Nanobody mutations against the antitoxin RelB

The target is the addiction module antitoxin RelB from the Microgenomates group, possibly a single domain of it: MATKILFHREVEKDLKKLPKNIRERFFKRVKSIGQNPLSGIPLKGEFEGSRKVRLGDYRIVYQFSAKKKLALVYRIESRQGVYKK

The starting nanobody, numbered sequentially along its chain: QVQLQESGGGLVQAGSSLRLACAATGSTSNINYMGWYRQAPGKQRGMVAIILFGGVTNYADSVKGRFTISRDNAKNTVYLQMNSLKPEDTATYYCHAQRYRLRGLDPDADDYWGQGTQVTVSS

All structures and effects here are computed, and none has been measured.

Candidate 1 is V56L/Y100E, and computed binding goes down. In CDR2, Leu56 keeps the backbone hydrogen bond to target Glu12 but packs on Arg23 in place of Lys16. In CDR3, Glu100 still lies against target Leu6, though a carboxylate is probably a poorer partner for leucine than a ring. Binder Lys64 also loses its salt bridge to target Glu24. The starting design remains the parent.

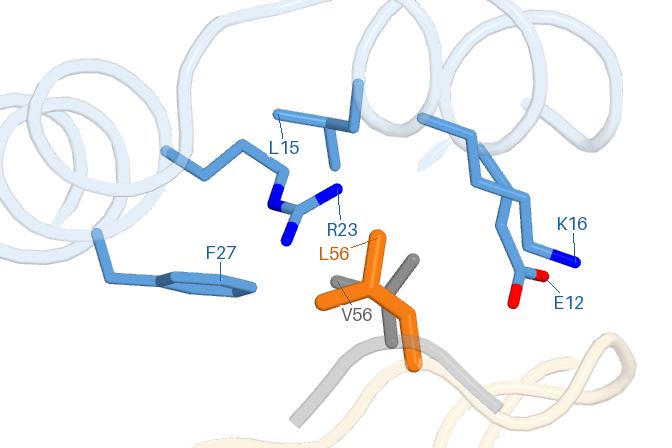
V56L beside target Glu12, Leu15, Lys16, Arg23 and Phe27, with the old side chain gray, the new one orange and target residues blue. The close-ups each come from a single predicted structure, whose polar contacts are dashed; the discussion ignores those that don't recur across predictions.

Candidate 2, F53D/G54K, leaves computed binding about level. Both CDR2 positions keep their backbone hydrogen bonds, 53 to target Glu12 and 54 to Glu12 and Lys16, which may explain the tolerance. Lys54 adds packing on Glu12, while binder Gln98 loses its hydrogen bond to the backbone of target Ile5. The parent is unchanged.

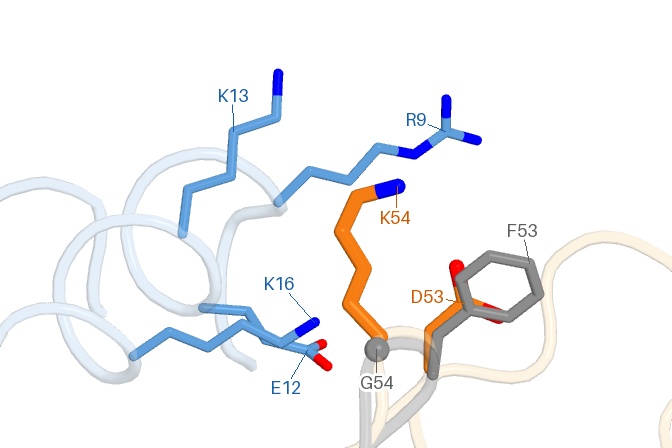
F53D/G54K near target Arg9, Glu12, Lys13 and Lys16.

Candidate 3, F53D/D106L, is more likely to bind, by the model. Asp106 in CDR3 formed a salt bridge with target Lys68. Leu106 instead hydrogen-bonds to that lysine through the backbone and packs on Gln63, Ser65, Leu70 and Leu72 in the target's strands. Asp53 only grazes target Arg9 and Glu12, and binder Asn32 picks up target Leu6 and the Phe7 backbone. Covering the strand leucines plausibly outweighs an exposed ion pair, although neither mutation is isolated. This becomes the parent.

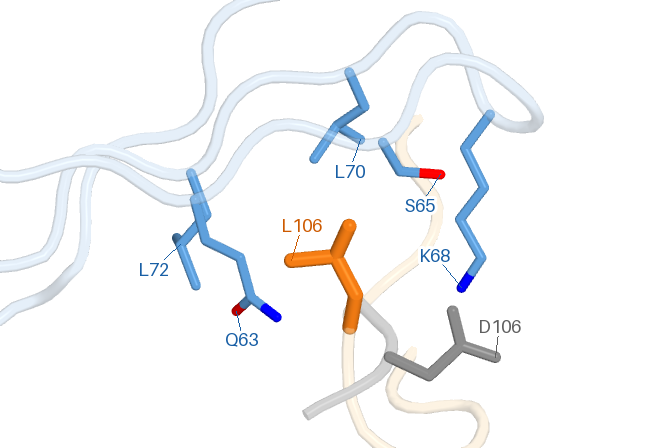
D106L among target Gln63, Ser65, Lys68, Leu70 and Leu72.

With candidate 4, N32G/L52F, computed binding falls sharply. Glycine in CDR1 gives up Asn32's packing on target Leu6 and its hydrogen bond to the Phe7 backbone. In CDR2, Phe52 meets the same target residues as leucine, Phe7, Glu12 and Phe27, but binder Val56 loses target Leu15 and Asp53 sits close to the like-charged Glu12. The lost asparagine, a shift around the larger ring, or both could be responsible.

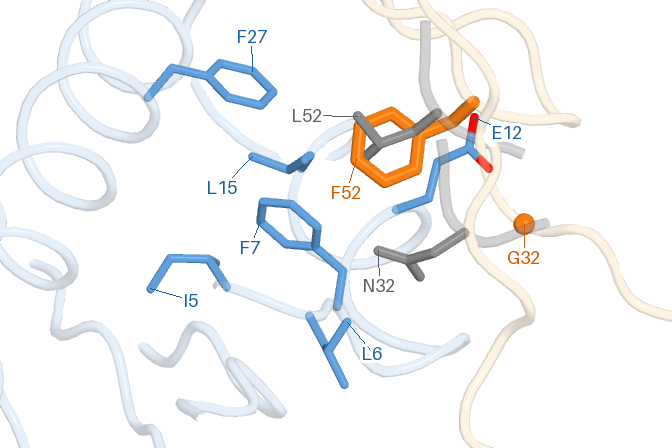
N32G/L52F with target Leu6, Phe7, Glu12 and Phe27.

Candidate 5 carries L52Y/P107M and is much less likely to bind, by the model. No reliable placement emerges, so only the parent's contacts offer clues. Tyrosine brings bulk and a hydroxyl to Leu52's site by target Phe7 and Phe27. Methionine replaces a proline that rests on target Leu6 and may stiffen CDR3.

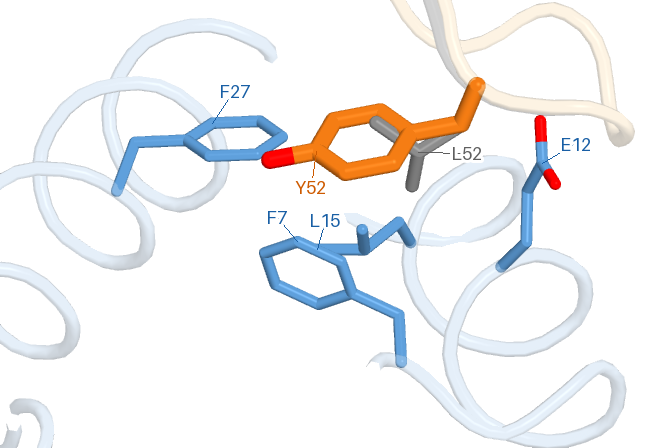
L52Y laid onto the parent's pose, beside target Phe7, Glu12, Leu15 and Phe27.

For candidate 6, L52S/A109L, computed binding drops steeply and the binder's position is uncertain. Serine is probably too small and polar to replace leucine against the target's phenylalanines. Ala109 in CDR3 has a backbone hydrogen bond to target Lys4, and a leucine could crowd that close approach.

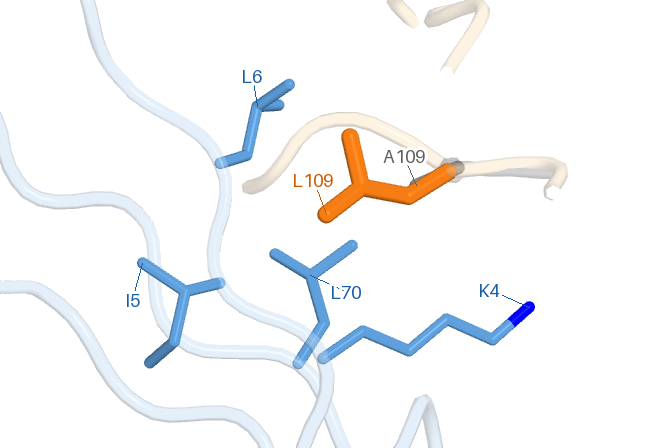
A109L laid onto the parent's pose, near target Lys4, Ile5, Leu6 and Leu70.

Candidate 7, L52N/A109S, is far less likely to bind, by the model, and has no dependable pose. Serine is a modest change at 109, while Asn52 is near leucine in size but puts a polar amide against aromatic rings. Suspicion therefore leans toward position 52, without a single mutation to confirm it.

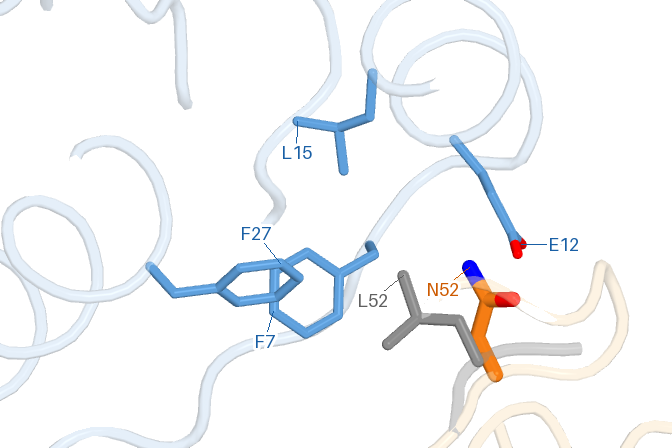
L52N laid onto the parent's pose, beside target Phe7, Glu12, Leu15 and Phe27.

Candidate 8 is D108Y, and computed binding goes down by a wide margin. The CDR3 aspartate's salt bridge with target Lys68 disappears, and the tyrosine merely brushes target Leu6. Binder Gln98 also loses its bond to the target's Ile5 backbone, and Leu106 leaves target Gln63. Since this mutation stands alone, the predicted loss belongs to it, perhaps because the ion pair helps position the loop.

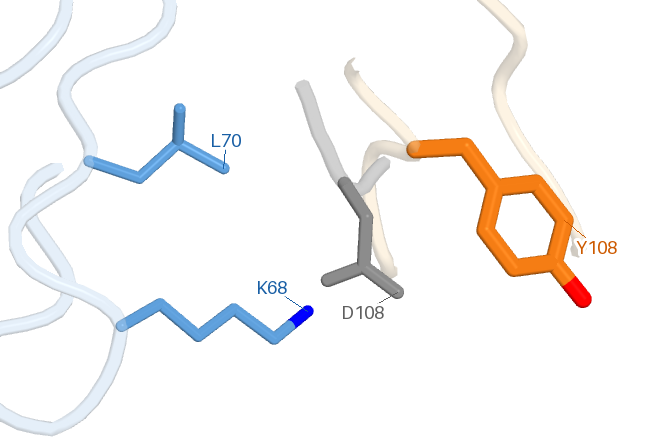
D108Y with target Lys68 and Leu70.

Candidate 9, L52M/T57V, sends computed binding far down. Met52 retains leucine's contacts with target Phe7, Glu12 and Phe27 and adds Leu15. Its CDR2 neighbor Val57 hardly reaches target Phe27, just like the threonine. The only contact lost is between binder Leu106 and target Leu72, so the contacts do not explain a drop this large.

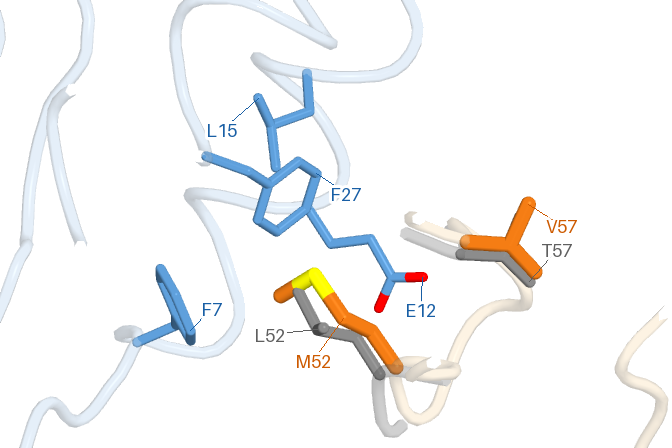
L52M/T57V near target Phe7, Glu12, Leu15 and Phe27.

Y100P makes candidate 10 much less likely to bind, by the model, with no trustworthy pose. Proline removes the ring that packed on target Leu6. It also restricts the backbone and lacks an amide hydrogen, so it may reshape CDR3.

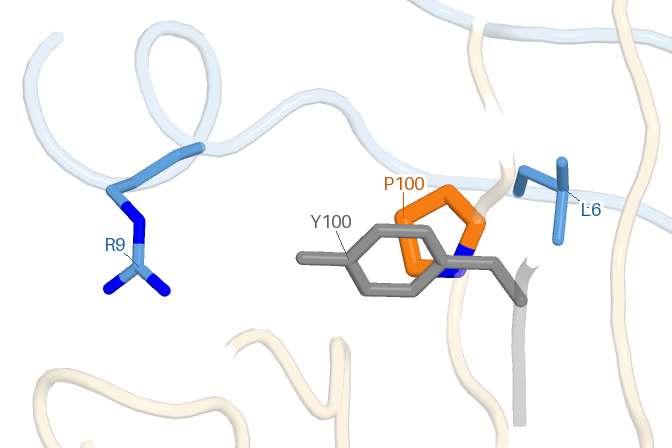
Y100P beside target Leu6 and Arg9.

In candidate 11, N32I/Q98W, computed binding goes down heavily and the complex cannot be placed with confidence. In the parent, Asn32 and Gln98 hydrogen-bond to the target's strand backbone at Phe7 and Ile5, respectively. Isoleucine cannot make such a side-chain bond, and tryptophan is probably too bulky to reproduce glutamine's.

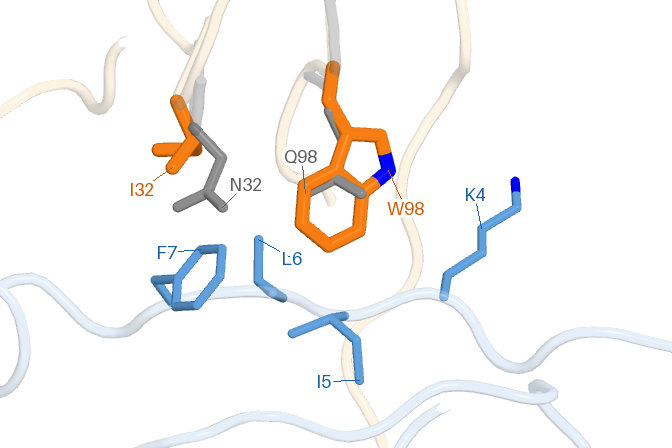
N32I/Q98W laid onto the parent's pose, along target Lys4, Ile5, Leu6 and Phe7.

Candidate 12 is D110Y, and computed binding goes up. Asp110 in CDR3 only skimmed target Lys4, and Tyr110 has no consistent contact with the target. The one addition is binder Asn32 packing on target Phe7. An indirect effect on loop shape is possible, but the contacts leave the gain largely unexplained. This becomes the parent.

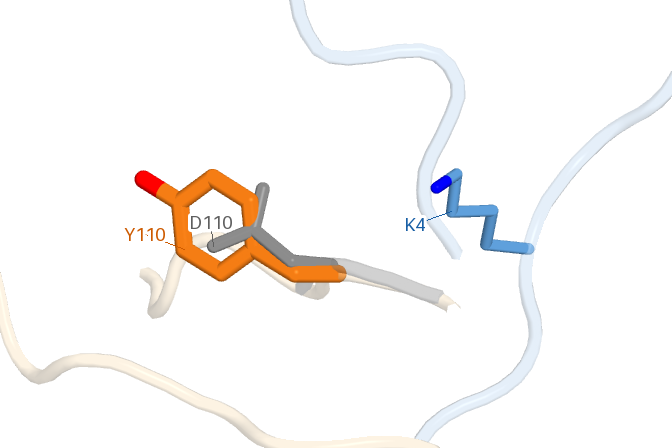
D110Y near target Lys4.

Candidate 13, N32L/L52K, is far less likely to bind, by the model, and yields no credible pose. Leu32 lacks the amide that bonded to the target's Phe7 backbone, and Lys52 brings a charge to the site by Phe7 and Phe27. Target Glu12 is nearby, but evidently any attraction to it does not rescue the pair.

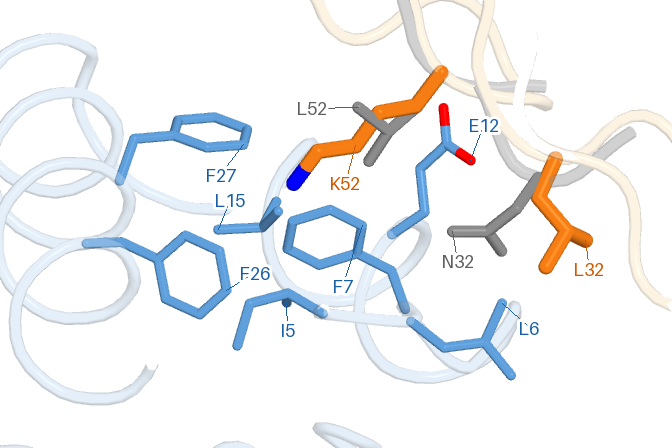
N32L/L52K laid onto the parent's pose, with target Leu6, Phe7, Glu12 and Phe27.

With Y100R/L106A, candidate 14, computed binding declines strongly. Arg100 keeps the packing on target Leu6 but also presses against the like-charged Arg9. Ala106 scarcely reaches target Lys68, giving up leucine's backbone bond to it and the packing on Gln63, Ser65 and Leu72. Repulsion and lost packing may both contribute.

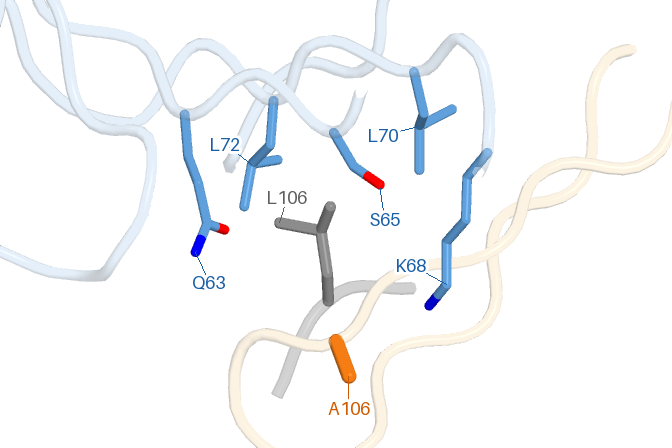
L106A with target Gln63, Ser65, Lys68, Leu70 and Leu72.

Candidate 15, L106F/D111Q, is more likely to bind, by the model. Phe106 keeps the backbone bond to target Lys68 and covers Gln63, Ser65, Leu70 and Leu72. Further along CDR3, Gln111 packs on target Lys4 where aspartate made a salt bridge. Binder Pro107 gains target Leu72 and Ala109 gains Leu70. Fuller coverage of the strand leucines is a reasonable explanation, though the two mutations cannot be separated. This becomes the parent.

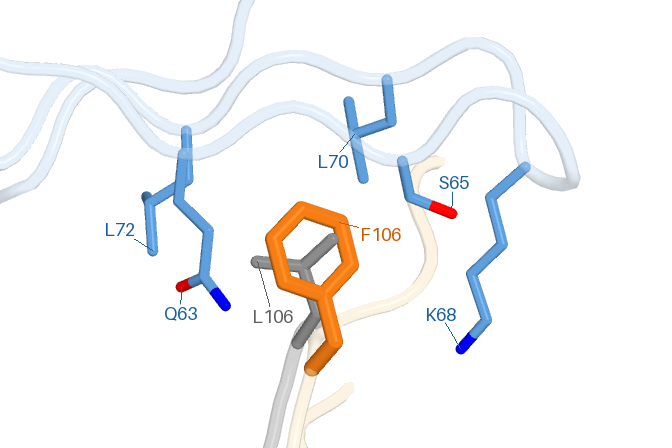
L106F among target Gln63, Ser65, Lys68, Leu70 and Leu72.

For candidate 16, T57Y/D108Y, computed binding goes down sharply and no pose is convincing. Tyr57 adds bulk where threonine only just reached target Phe27, and Tyr108 again removes the salt bridge to target Lys68. D108Y alone caused a large predicted loss earlier, so it may be enough here.

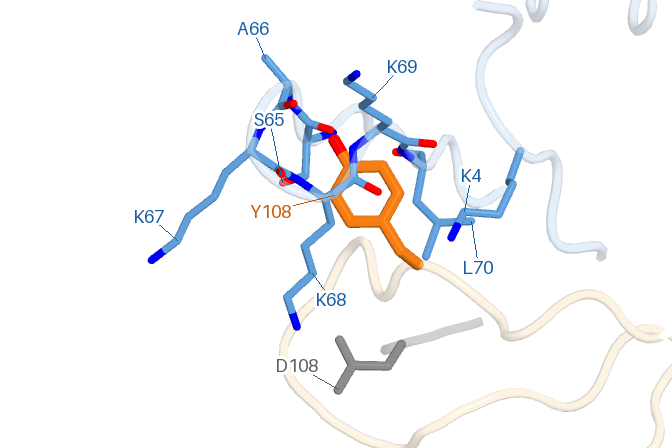
D108Y laid onto the parent's pose, near target Ser65, Lys67, Lys68 and Leu70.

The best design is candidate 15, carrying F53D/D106F/D110Y/D111Q relative to the start. It has a confidently modelled interface and is far more likely to bind than the starting nanobody, by the model. Its sequence is: QVQLQESGGGLVQAGSSLRLACAATGSTSNINYMGWYRQAPGKQRGMVAIILDGGVTNYADSVKGRFTISRDNAKNTVYLQMNSLKPEDTATYYCHAQRYRLRGLFPDAYQYWGQGTQVTVSS

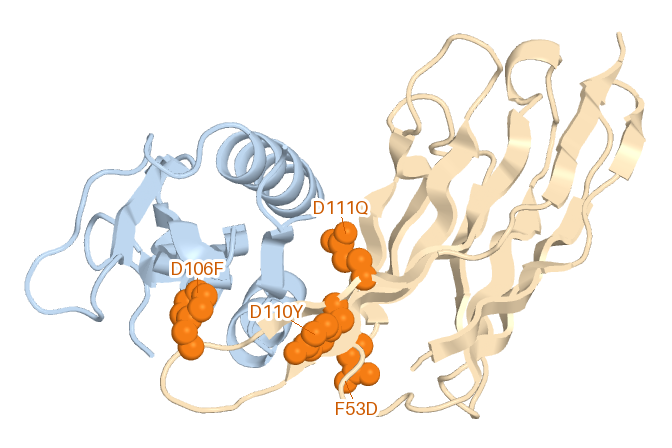
The final complex, with the target pale blue, the binder pale orange and side chains that differ from the start as orange spheres.

Against this target, the predictions favor nonpolar packing held in place by backbone hydrogen bonds and selected salt bridges. CDR2 carries one side of the interface: Leu52 against target Phe7, Glu12 and Phe27, Val56 against the helices, and the backbone of 54 to 56 bonded to Glu12. Every candidate that replaces Leu52, whether with an aromatic, polar, charged or flexible side chain, fares far worse, although each carries a second mutation. Binder Tyr33 and Asn58 add packing on the target's phenylalanines, and framework Asp61 and Lys64 pair with target Lys28 and Glu24.

On the strands, the predictions favor a large hydrophobic residue at binder position 106, leucine or phenylalanine, over target Leu70 and Leu72. They also favor amides at 32 and 98 for the target's backbone, tyrosine at 100 on target Leu6, and aspartate at 108 for target Lys68. The salt bridges from 106 and 111 appear dispensable, and Tyr110 helps for unclear reasons. The clearest things to avoid are proline at 100 and tyrosine at 108. Paired mutations also argue against a charge at 100, alanine at 106, and losing Leu52 or Asn32.